Q: How can a small helical binder hold on to a patch of strands and loops where nonpolar side chains, charges and exposed backbone lie side by side? The target is 6-phosphogluconolactonase from Sphingobacterium.

Target: MKKAFIYLMTFLPFASIAQQIPMFVGTYTNKTESKGIYIYNFDTKTGEASLIGTQESKDPSFLARNNNFIYAVNELPNQEGTVSAYSFKDGKLTFLNSLPTGGESPCFVEVHPKGNLLAVANYTGGSAALFELETNGVLNKRSRLIQHEGKGVDPVRQEKPHIHSTFFSSKGDRLYIQDLGLDQISVFPVNKSGSAYSLAEEPEDFFTPAGGGPRHIVFDKKEKFLYVVLEMTGQVASYKKEGDDWMYQNTYEINPEGFKGQNGGADIKISADGKFLYATNRGDANTIATFAVEKDGALNKLSNTSVKGRGPRNFNLSPDGKYLLVANQYTNNIVLFNRDTKTGLLTDTGKEIKVPAPVCIIF

Starting minibinder: MNELITEEEFEKLLEIAKSILTEEDYKQFLEYADEVDRKGIEFTADELLKIMLRKFLTPNEHKKHYRKYKKYMKEQ

A model of the two together, with the target as the first chain:
């Protein structure tokens, strides 16, 4: 018996994804049946989910996870918006603390890759807030409030700044702020000096198509290409990095040819291998578009798939990429699709989760 | 900056617009400016400049000209 054979049998790395993993669902609670945050056991082999708990929370419409810590915005008006921190253990969330975001209607939260900084977007307030995180997951004081000023081309929807999201680069050395109201993406360098994180005093801005209203972004793996979903026009805009600049390349339709109606471009994701990009459009469309990502960063639309409901505000891929789950806010369902990892195409499983006003799915 | 656009700033903006836009687009910009004024929508100089660049230029052209404007304002 060869030593290499025994070595392989006794020292193979443990690299598989656990079959049962937690899945967290953010919801709107105001004028809905929702209680807050819903916690599921997700089966990575079947794509089925079973409810294991709920956490009371007001309008926890967006969630972020850092290890065993969960952060939720509380999307409240009139300067009442907060961000709340929880620890997760044994299928339960335990409240740690909550802080004001310093603005109206916080709608997005993300944790820095190092896990010690958190960013929140205040939609109605047109601001972004930064918080330092303690090692025990507790929110520290708000370290910065970035207030945008200005107007866009649409006097109704772009009457003032509307920051919709705040994304960190994969290295955590940049913060990208998407302002729907200004058709603008602001890029702040993120520096670490000793134990403190800070942003540069001024961002470098780049712009999205007029009246499009940038909402969320994704990068390819090497961050050579950036894609932004445009809420107001139901489109995706693409950018190529050239030096320190993001250069606009093209705009792509989410909707099938011949679509007429109200748009509500919402969410955008890219597959882990970088080969497929997905975007949802709400409004009258209620579709998810599948794009192939070409080597030069161009998108080639492969299909439109019905979301089997209304208001696909958010979706996510399962961690192994075999499933895609769409949260339909207005039909109170999360729809499960099989995802072909080679073609990127979605097929309906006929399965769904009934949950009130689902708007954020994270693992 | 929260200060509404002055007459002098607007005249300067018109000079910038003429230097960047086609004659047809410049006329459309004037129509836009007149329409929003009639609706009681107030602007700073920076806001109206950004709107002009957004409405009539590609995103890359907008960024190029906005950088030039920012340098110019710093030199004042």
């Amino acid at each position: 018996m060869k030593k290499a054979f025994i070595y392989l049998m006794t020292f193979l790395p443990f690299a598989s994804i656990a079959q049962q993993i937690p899945m967290f669902v953010g919801t709107y609670t105001n004028k809905t049946e929702s209680k807050g945050i819903y916690i599921y056991n997700f089966d990575t082999k079947t794509g089925e989910a079973s409810l294991i708990g709920t956490q009371e929370s007001k309008d926890p419409s967006f969630l972020a996870r850092n290890n065993n810590f969960i952060y939720a915005v509380n999307e409240l008006p009139n300067q009442e918006g907060t961000v709340s921190a929880y620890s997760f253990k044994d299928g339960k969330l335990t409240f740690l603390n909550s802080l004001p975001t310093g603005g109206e209607s916080p709608c997005f939260v993300e944790v820095h890759p190092k896990g010690n900084l958190l960013a929140v977007a205040n939609y109605t307030g047109g601001s972004a807030a930064l918080f330092e995180l303690e090692t025990n997951g507790v929110l520290n004081k708000r370290s910065r409030l970035i207030q945008h000023e200005g107007k866009g081309v649409d006097p109704v929807r772009q009457e003032k700044p509307h920051i919709h999201s705040t994304f960190f680069s994969s290295k955590g050395d940049r913060l990208y702020i998407q302002d729907l109201g200004l058709d603008q993406i602001s890029v702040f360098p993120v520096n670490k000096s000793g134990s403190a994180y800070s942003l540069a005093e001024e961002p470098e801005d780049f712009f999205t198509p007029a009246g499009g209203g940038p909402r969320h972004i994704v990068f390819d793996k090497k961050e050579k290409f950036l894609y932004v979903v445009l809420e107001m026009t139901g489109q995706v805009a693409s950018y190529k990095k050239e030096g320190d600049d993001w250069m606009y390349q093209n705009t792509y339709e989410i909707n099938p040819e011949g679509f007429k109606g109200q748009n509500g471009g919402a969410d955008i994701k890219i597959s882990a291998d970088g080969k497929f990009l997905y975007a949802t459009n709400r409004g009258d469309a209620n579709t998810i578009a599948t794009f192939a990502v070409e080597k030069d960063g161009a998108l080639n639309k492969l299909s439109n798939t019905s979301v089997k409901g209304r208001g696909p505000r958010n979706f996510n891929l399962s961690p192994d990429g075999k499933y895609l789950l769409v949260a339909n806010q207005y039909t109170n369902n999360i729809v499960l699709f099989n995802r072909d990892t080679k073609t990127g195409l979605l097929t309906d499983t006929g399965k769904e989760i009934k949950v009130p006003a689902p708007v954020c799915i994270i693992f | 900056m929260n200060e509404l656009i002055t007459e002098e700033e607007f005249e300067k903006l018109l000079e910038i617009a003429k230097s960047i836009l086609t004659e047809e687009d410049y006329k459309q910009f004037l129509e836009y400016a007149d329409e929003v004024d009639r609706k009681g929508i107030e602007f700073t100089a920076d806001e109206l400049l950004k709107i002009m660049l957004r409405k009539f230029l590609t995103p890359n052209e907008h960024k190029k000209h906005y950088r030039k404007y920012k340098k110019y304002m710093k030199e004042q």

A: It has to cover nonpolar surface while offering partners to the polar groups it takes out of water. Every structure and outcome here is a model's prediction, and nothing has been measured.

Q: What happens with K27Q? That lysine, in the binder's second helix, has no lasting contact with the target.

A: The edit is predicted to be neutral. Glutamine makes no lasting contact either, and the starting design remains the incumbent, the best design so far.

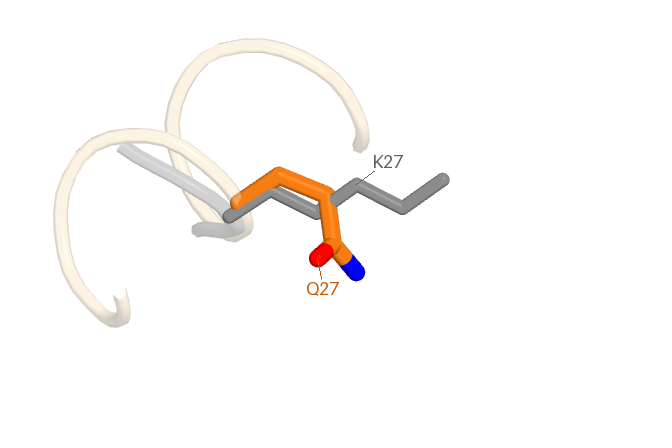
K27Q, with the old side chain gray and the new one orange; target residues, blue in close-ups, are too distant to appear. Only one of the repeated predictions is pictured each time, with dashes for its possible hydrogen bonds; the discussion ignores those that don't recur across predictions.

Q: And E42D, where a binder loop hydrogen-bonds through its backbone to target K151?

A: Predicted affinity holds steady. The bond persists, as suits an interaction made by the main chain.

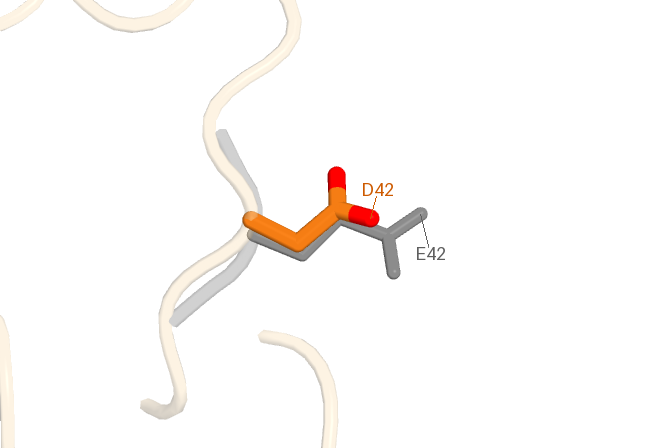
E42D, with no target residue near enough to draw.

Q: Binder P59, in helix 4, rests against target P209 and Y248. What does P59L do?

A: It is predicted to weaken binding. Leucine also reaches target F207 and T208, but binder R54 loses its hydrogen bond to the target's K151 backbone and its packing against L182. The larger residue may shift how the binder sits.

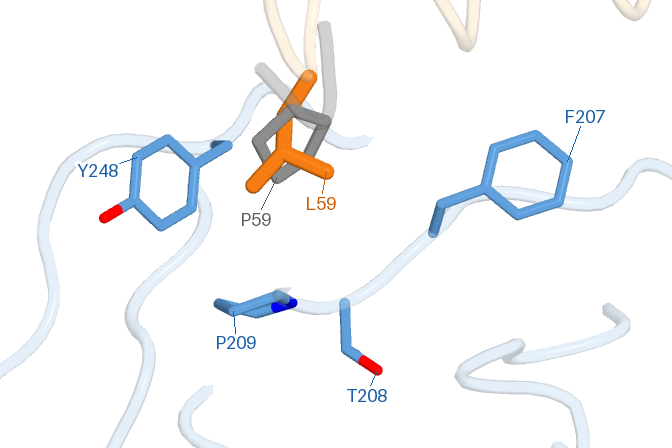
P59L beside target F207, T208, P209 and Y248.

Q: What about I51E, in helix 3, where isoleucine lies against target G152?

A: This variant is computed to be unfavorable. Glutamate finds no stable partner, and the salt bridge from binder E47 to target K151 disappears. A charge probably suits this close approach to the target's backbone poorly.

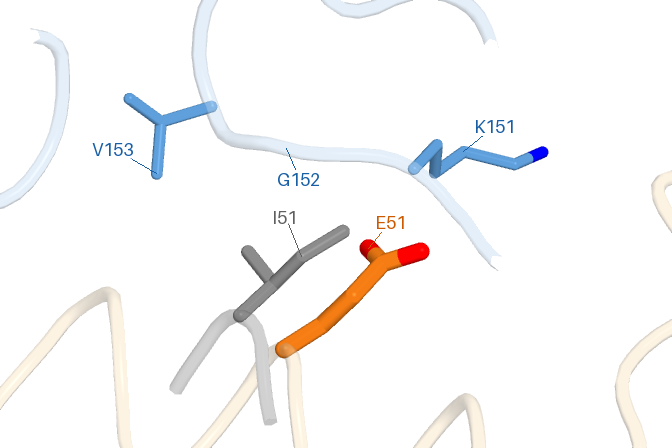
I51E with target K151, G152 and V153.

Q: Binder H62, in helix 4, touches target F207. How does H62A fare?

A: It is predicted to bind better and becomes the incumbent. Alanine still touches F207, and binder R54 and P59 now reach that ring too, although R54 gives up packing against target V153 and L182. The small side chain plausibly lets its neighbors close in.

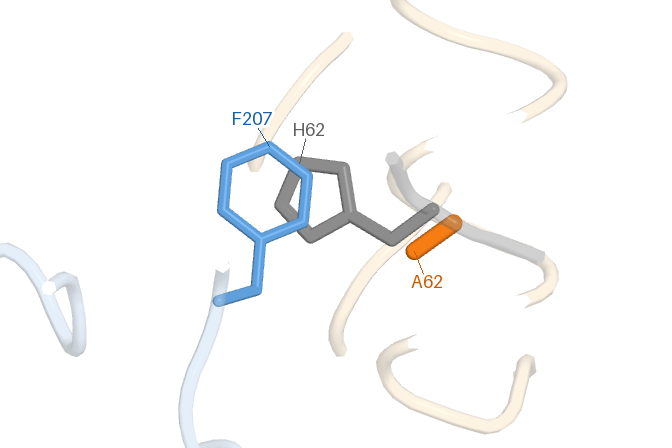
H62A next to target F207.

Q: With that alanine against target F207, what does A62F do?

A: Predicted affinity falls, so alanine stays. Phenylalanine contacts F207, and binder R54 gains hydrogen bonds to the backbone of target D183 and T208. Those contacts do not explain the loss, though crowding is possible.

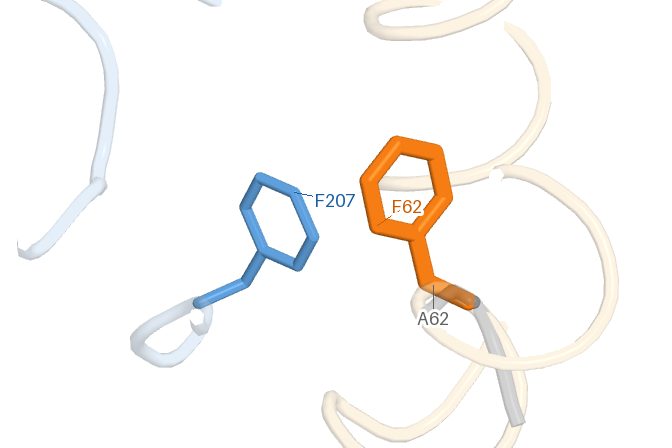
A62F next to target F207.

Q: In helix 4, binder Y66 leans on target F207, while binder R67 forms salt bridges with target E204 and D245. What of Y66E/R67T?

A: The pair is predicted to be deleterious. Glutamate still touches F207, but threonine loses the bridges, and binder K63 leaves target F206. Removing an aromatic ring and making the helix more negative near target acids could both matter; neither edit is isolated.

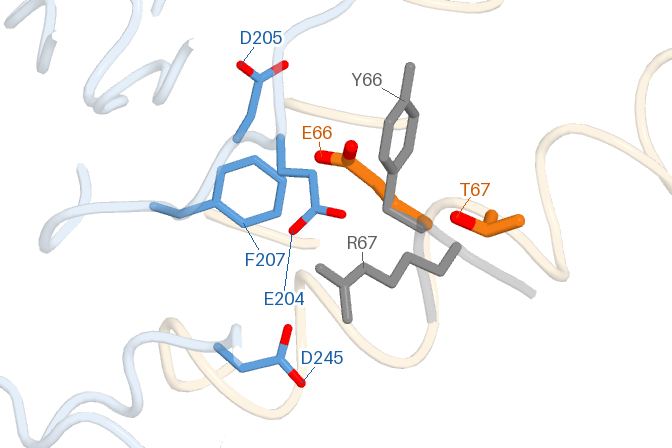
Y66E/R67T with target E204, D205, F207 and D245.

Q: R54A/R67K alters that same bridging arginine, along with binder R54 in helix 3, which touches target F207 and hydrogen-bonds to the backbone of target L182. What follows?

A: This variant is predicted to strengthen binding, and both edits join H62A in the incumbent. A54 keeps the F207 contact without the hydrogen bond, K67 bridges only to target E204, and binder I51 gains contact with target K151. Less bulk at 54 may let helix 3 settle closer, but the credit cannot be divided between the edits.

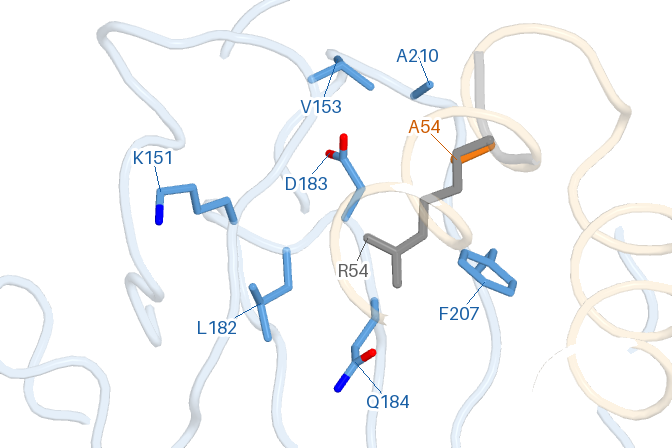
R54A among target residues including K151, L182 and F207.

Q: What if A62H now restores histidine where alanine meets target F207?

A: The reversal is predicted to be neutral, and the incumbent stands. Histidine touches F207 and binder K55 meets target V153, while binder Y32, I41 and P59 lose their respective contacts with target V153, P155 and F207. Alanine's earlier advantage may have depended on having the bulky R54 nearby.

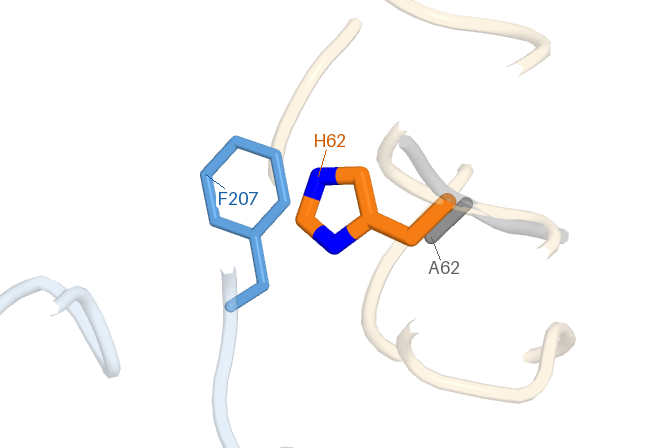
A62H beside target F207.

Q: And N2K/A62H, combining that reversal with an edit at a binder loop residue that has no regular target partner?

A: Again, predicted affinity is about unchanged. H62 touches target F207, and K2 forms a salt bridge with target E149, but binder E47 loses its bridge to target K151. Binder Y32, I41 and K55 respond as with A62H alone. Gains and losses may cancel.

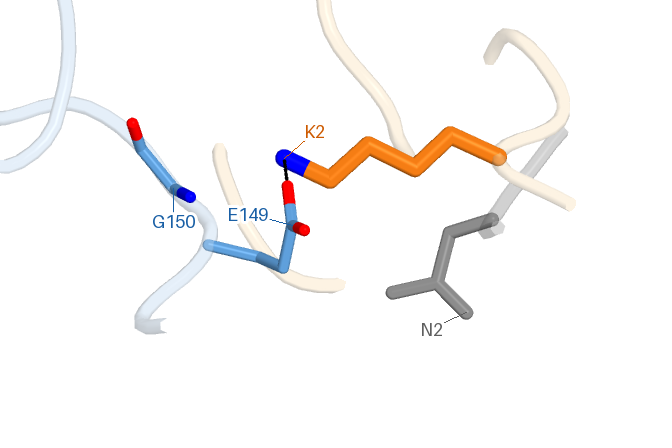
N2K with target E149 and G150.

Q: Binder E42 still bonds through its backbone to target K151. How does E42D do on the present incumbent?

A: It is predicted to be neutral here too. The bond survives, suggesting that the length of this acidic side chain matters little.

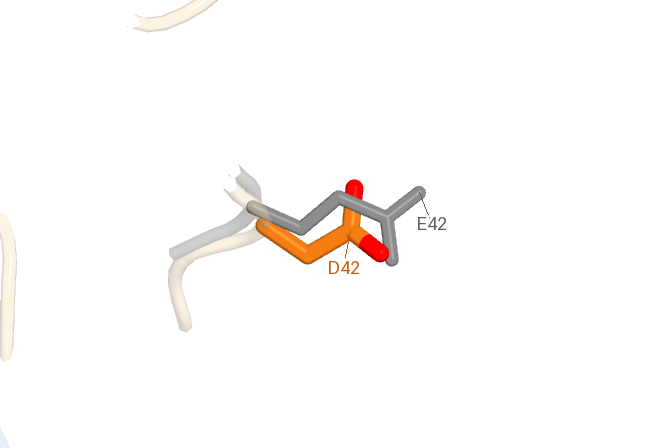
E42D, with no target residue within drawing range.

Q: In helix 3, binder E47 lies against target G150 and K151, forming a salt bridge with the latter, and binder K55 grazes target V153 and A210. What does E47Q/K55L do?

A: It is predicted to bind worse. Glutamine keeps the packing but loses the bridge. Leucine settles on V153 and binder K63 bonds to the backbone of target D205, while binder K50 and I51 lose contact with target F207 and K151, respectively. The missing negative charge is a plausible cause, though both edits could contribute.

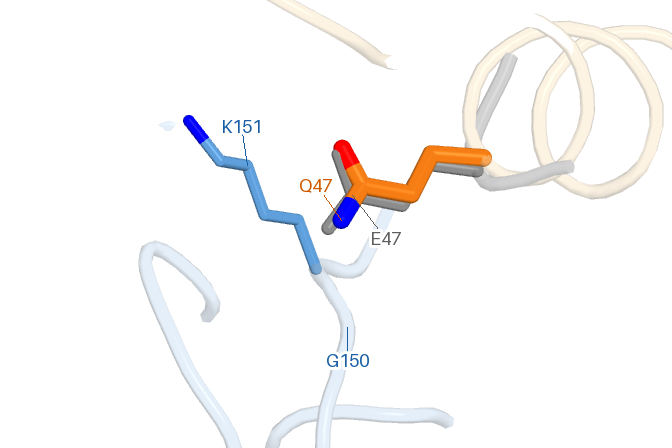
E47Q beside target G150 and K151.

Q: What about K55Q alone, at that glancing contact with target V153 and A210?

A: Binding is computed to be much the same. Glutamine only brushes those residues too, so the lysine's charge seems dispensable.

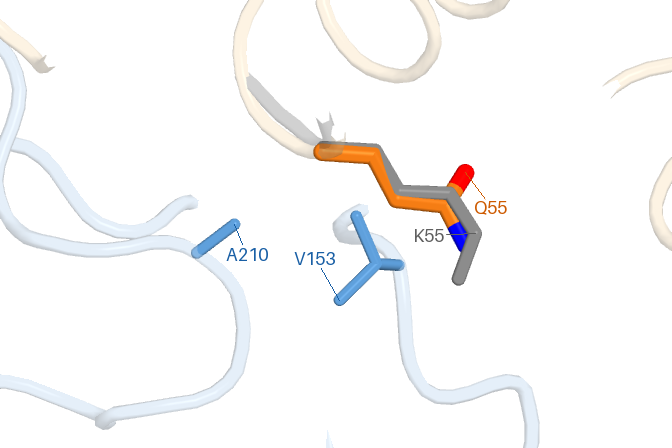
K55Q with target V153 and A210.

Q: And N2K by itself, where the loop asparagine has no settled contact?

A: Predicted affinity stays level. Lysine merely skims target E149, while binder E42 and E47 lose their hydrogen bond and salt bridge to target K151. Losing that bridge is apparently not always costly.

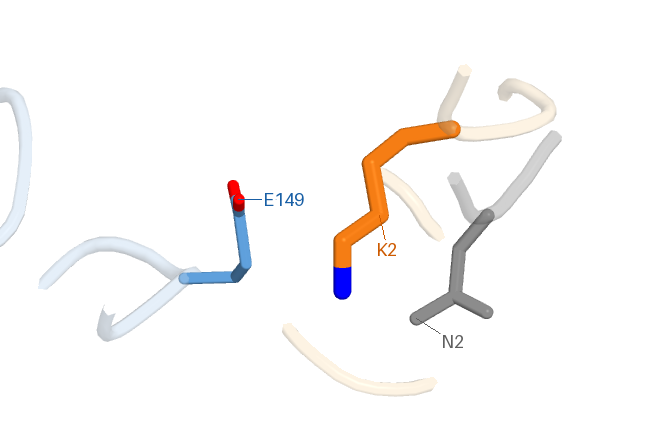
N2K near target E149.

Q: Binder A62 touches target F207, and binder K63 lies across target F206 and F207 while pairing with E204 and D245. How does A62F/K63V fare?

A: It is predicted to weaken binding greatly. Both new residues touch F207, but valine loses the salt bridges and F206. Binder K50 and P59 also leave F207, and binder I51 leaves target K151. Lost charge pairing probably compounds crowding at 62, although K63V is never seen alone.

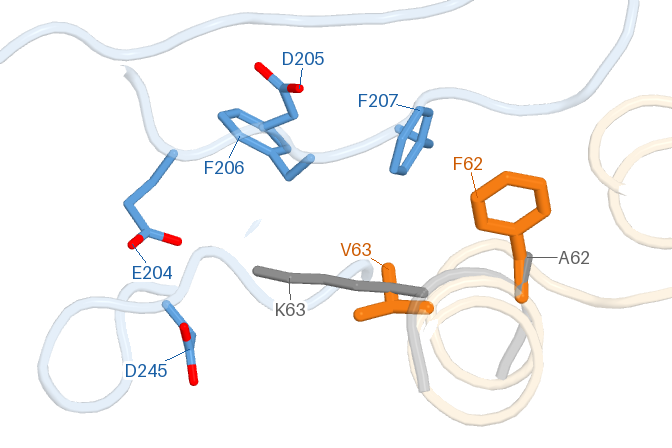
A62F/K63V with target E204, D205, F206, F207 and D245.

Q: What of K55L/H65Y? Binder K55 only brushes target V153 and A210, and binder H65, in helix 4, has no persistent contact.

A: The combination is predicted to be neutral. Leucine rests on V153, tyrosine finds no partner, and binder I51 loses target K151. Leucine's tolerance here points toward E47Q as the liability in E47Q/K55L, without proving it.

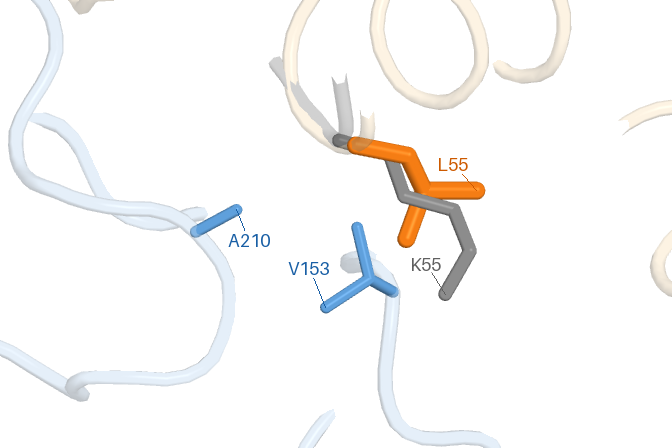
K55L with target V153 and A210.

Q: Which design comes out best overall?

A: The incumbent carrying R54A/H62A/R67K, which is predicted to bind far better than the start and has a confidently modelled interface.

Final sequence: MNELITEEEFEKLLEIAKSILTEEDYKQFLEYADEVDRKGIEFTADELLKIMLAKFLTPNEAKKHYKKYKKYMKEQ

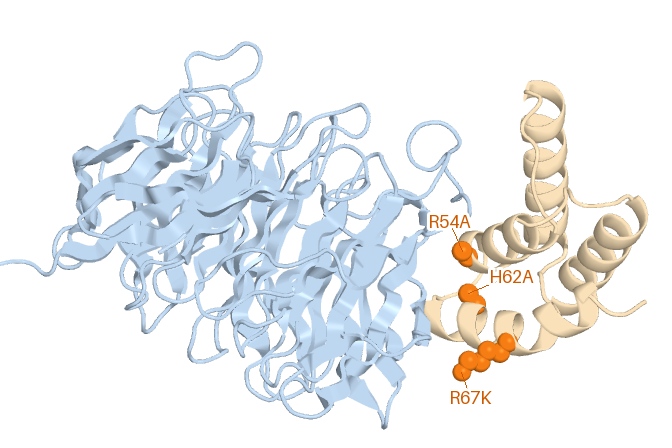
The final complex, with the target pale blue, the binder pale orange and the R54A/H62A/R67K side chains as orange spheres.

Q: What does this target want from a binder?

A: The predictions favor a close fit around target F207, supplied by binder K50, A54, P59, A62, K63 and Y66. They favor alanine over phenylalanine at 62, proline over leucine at 59, and alanine at 54, at least alongside R67K. Positive side chains at binder 63 and 67 suit the target's acidic E204 and D245, while binder N60 hydrogen-bonds to the backbone of target Y248.

Along the target loop from G150 to P155, they favor a nonpolar residue at binder 51 and probably an acid at 47, supported by binder Y32, I41, F43 and the backbone of E42. Binder positions 2, 27, 55 and 65 appear tolerant. The changes to avoid are an acid at 51, extra bulk crowding target F207, and loss of the positive charges facing the target's acids.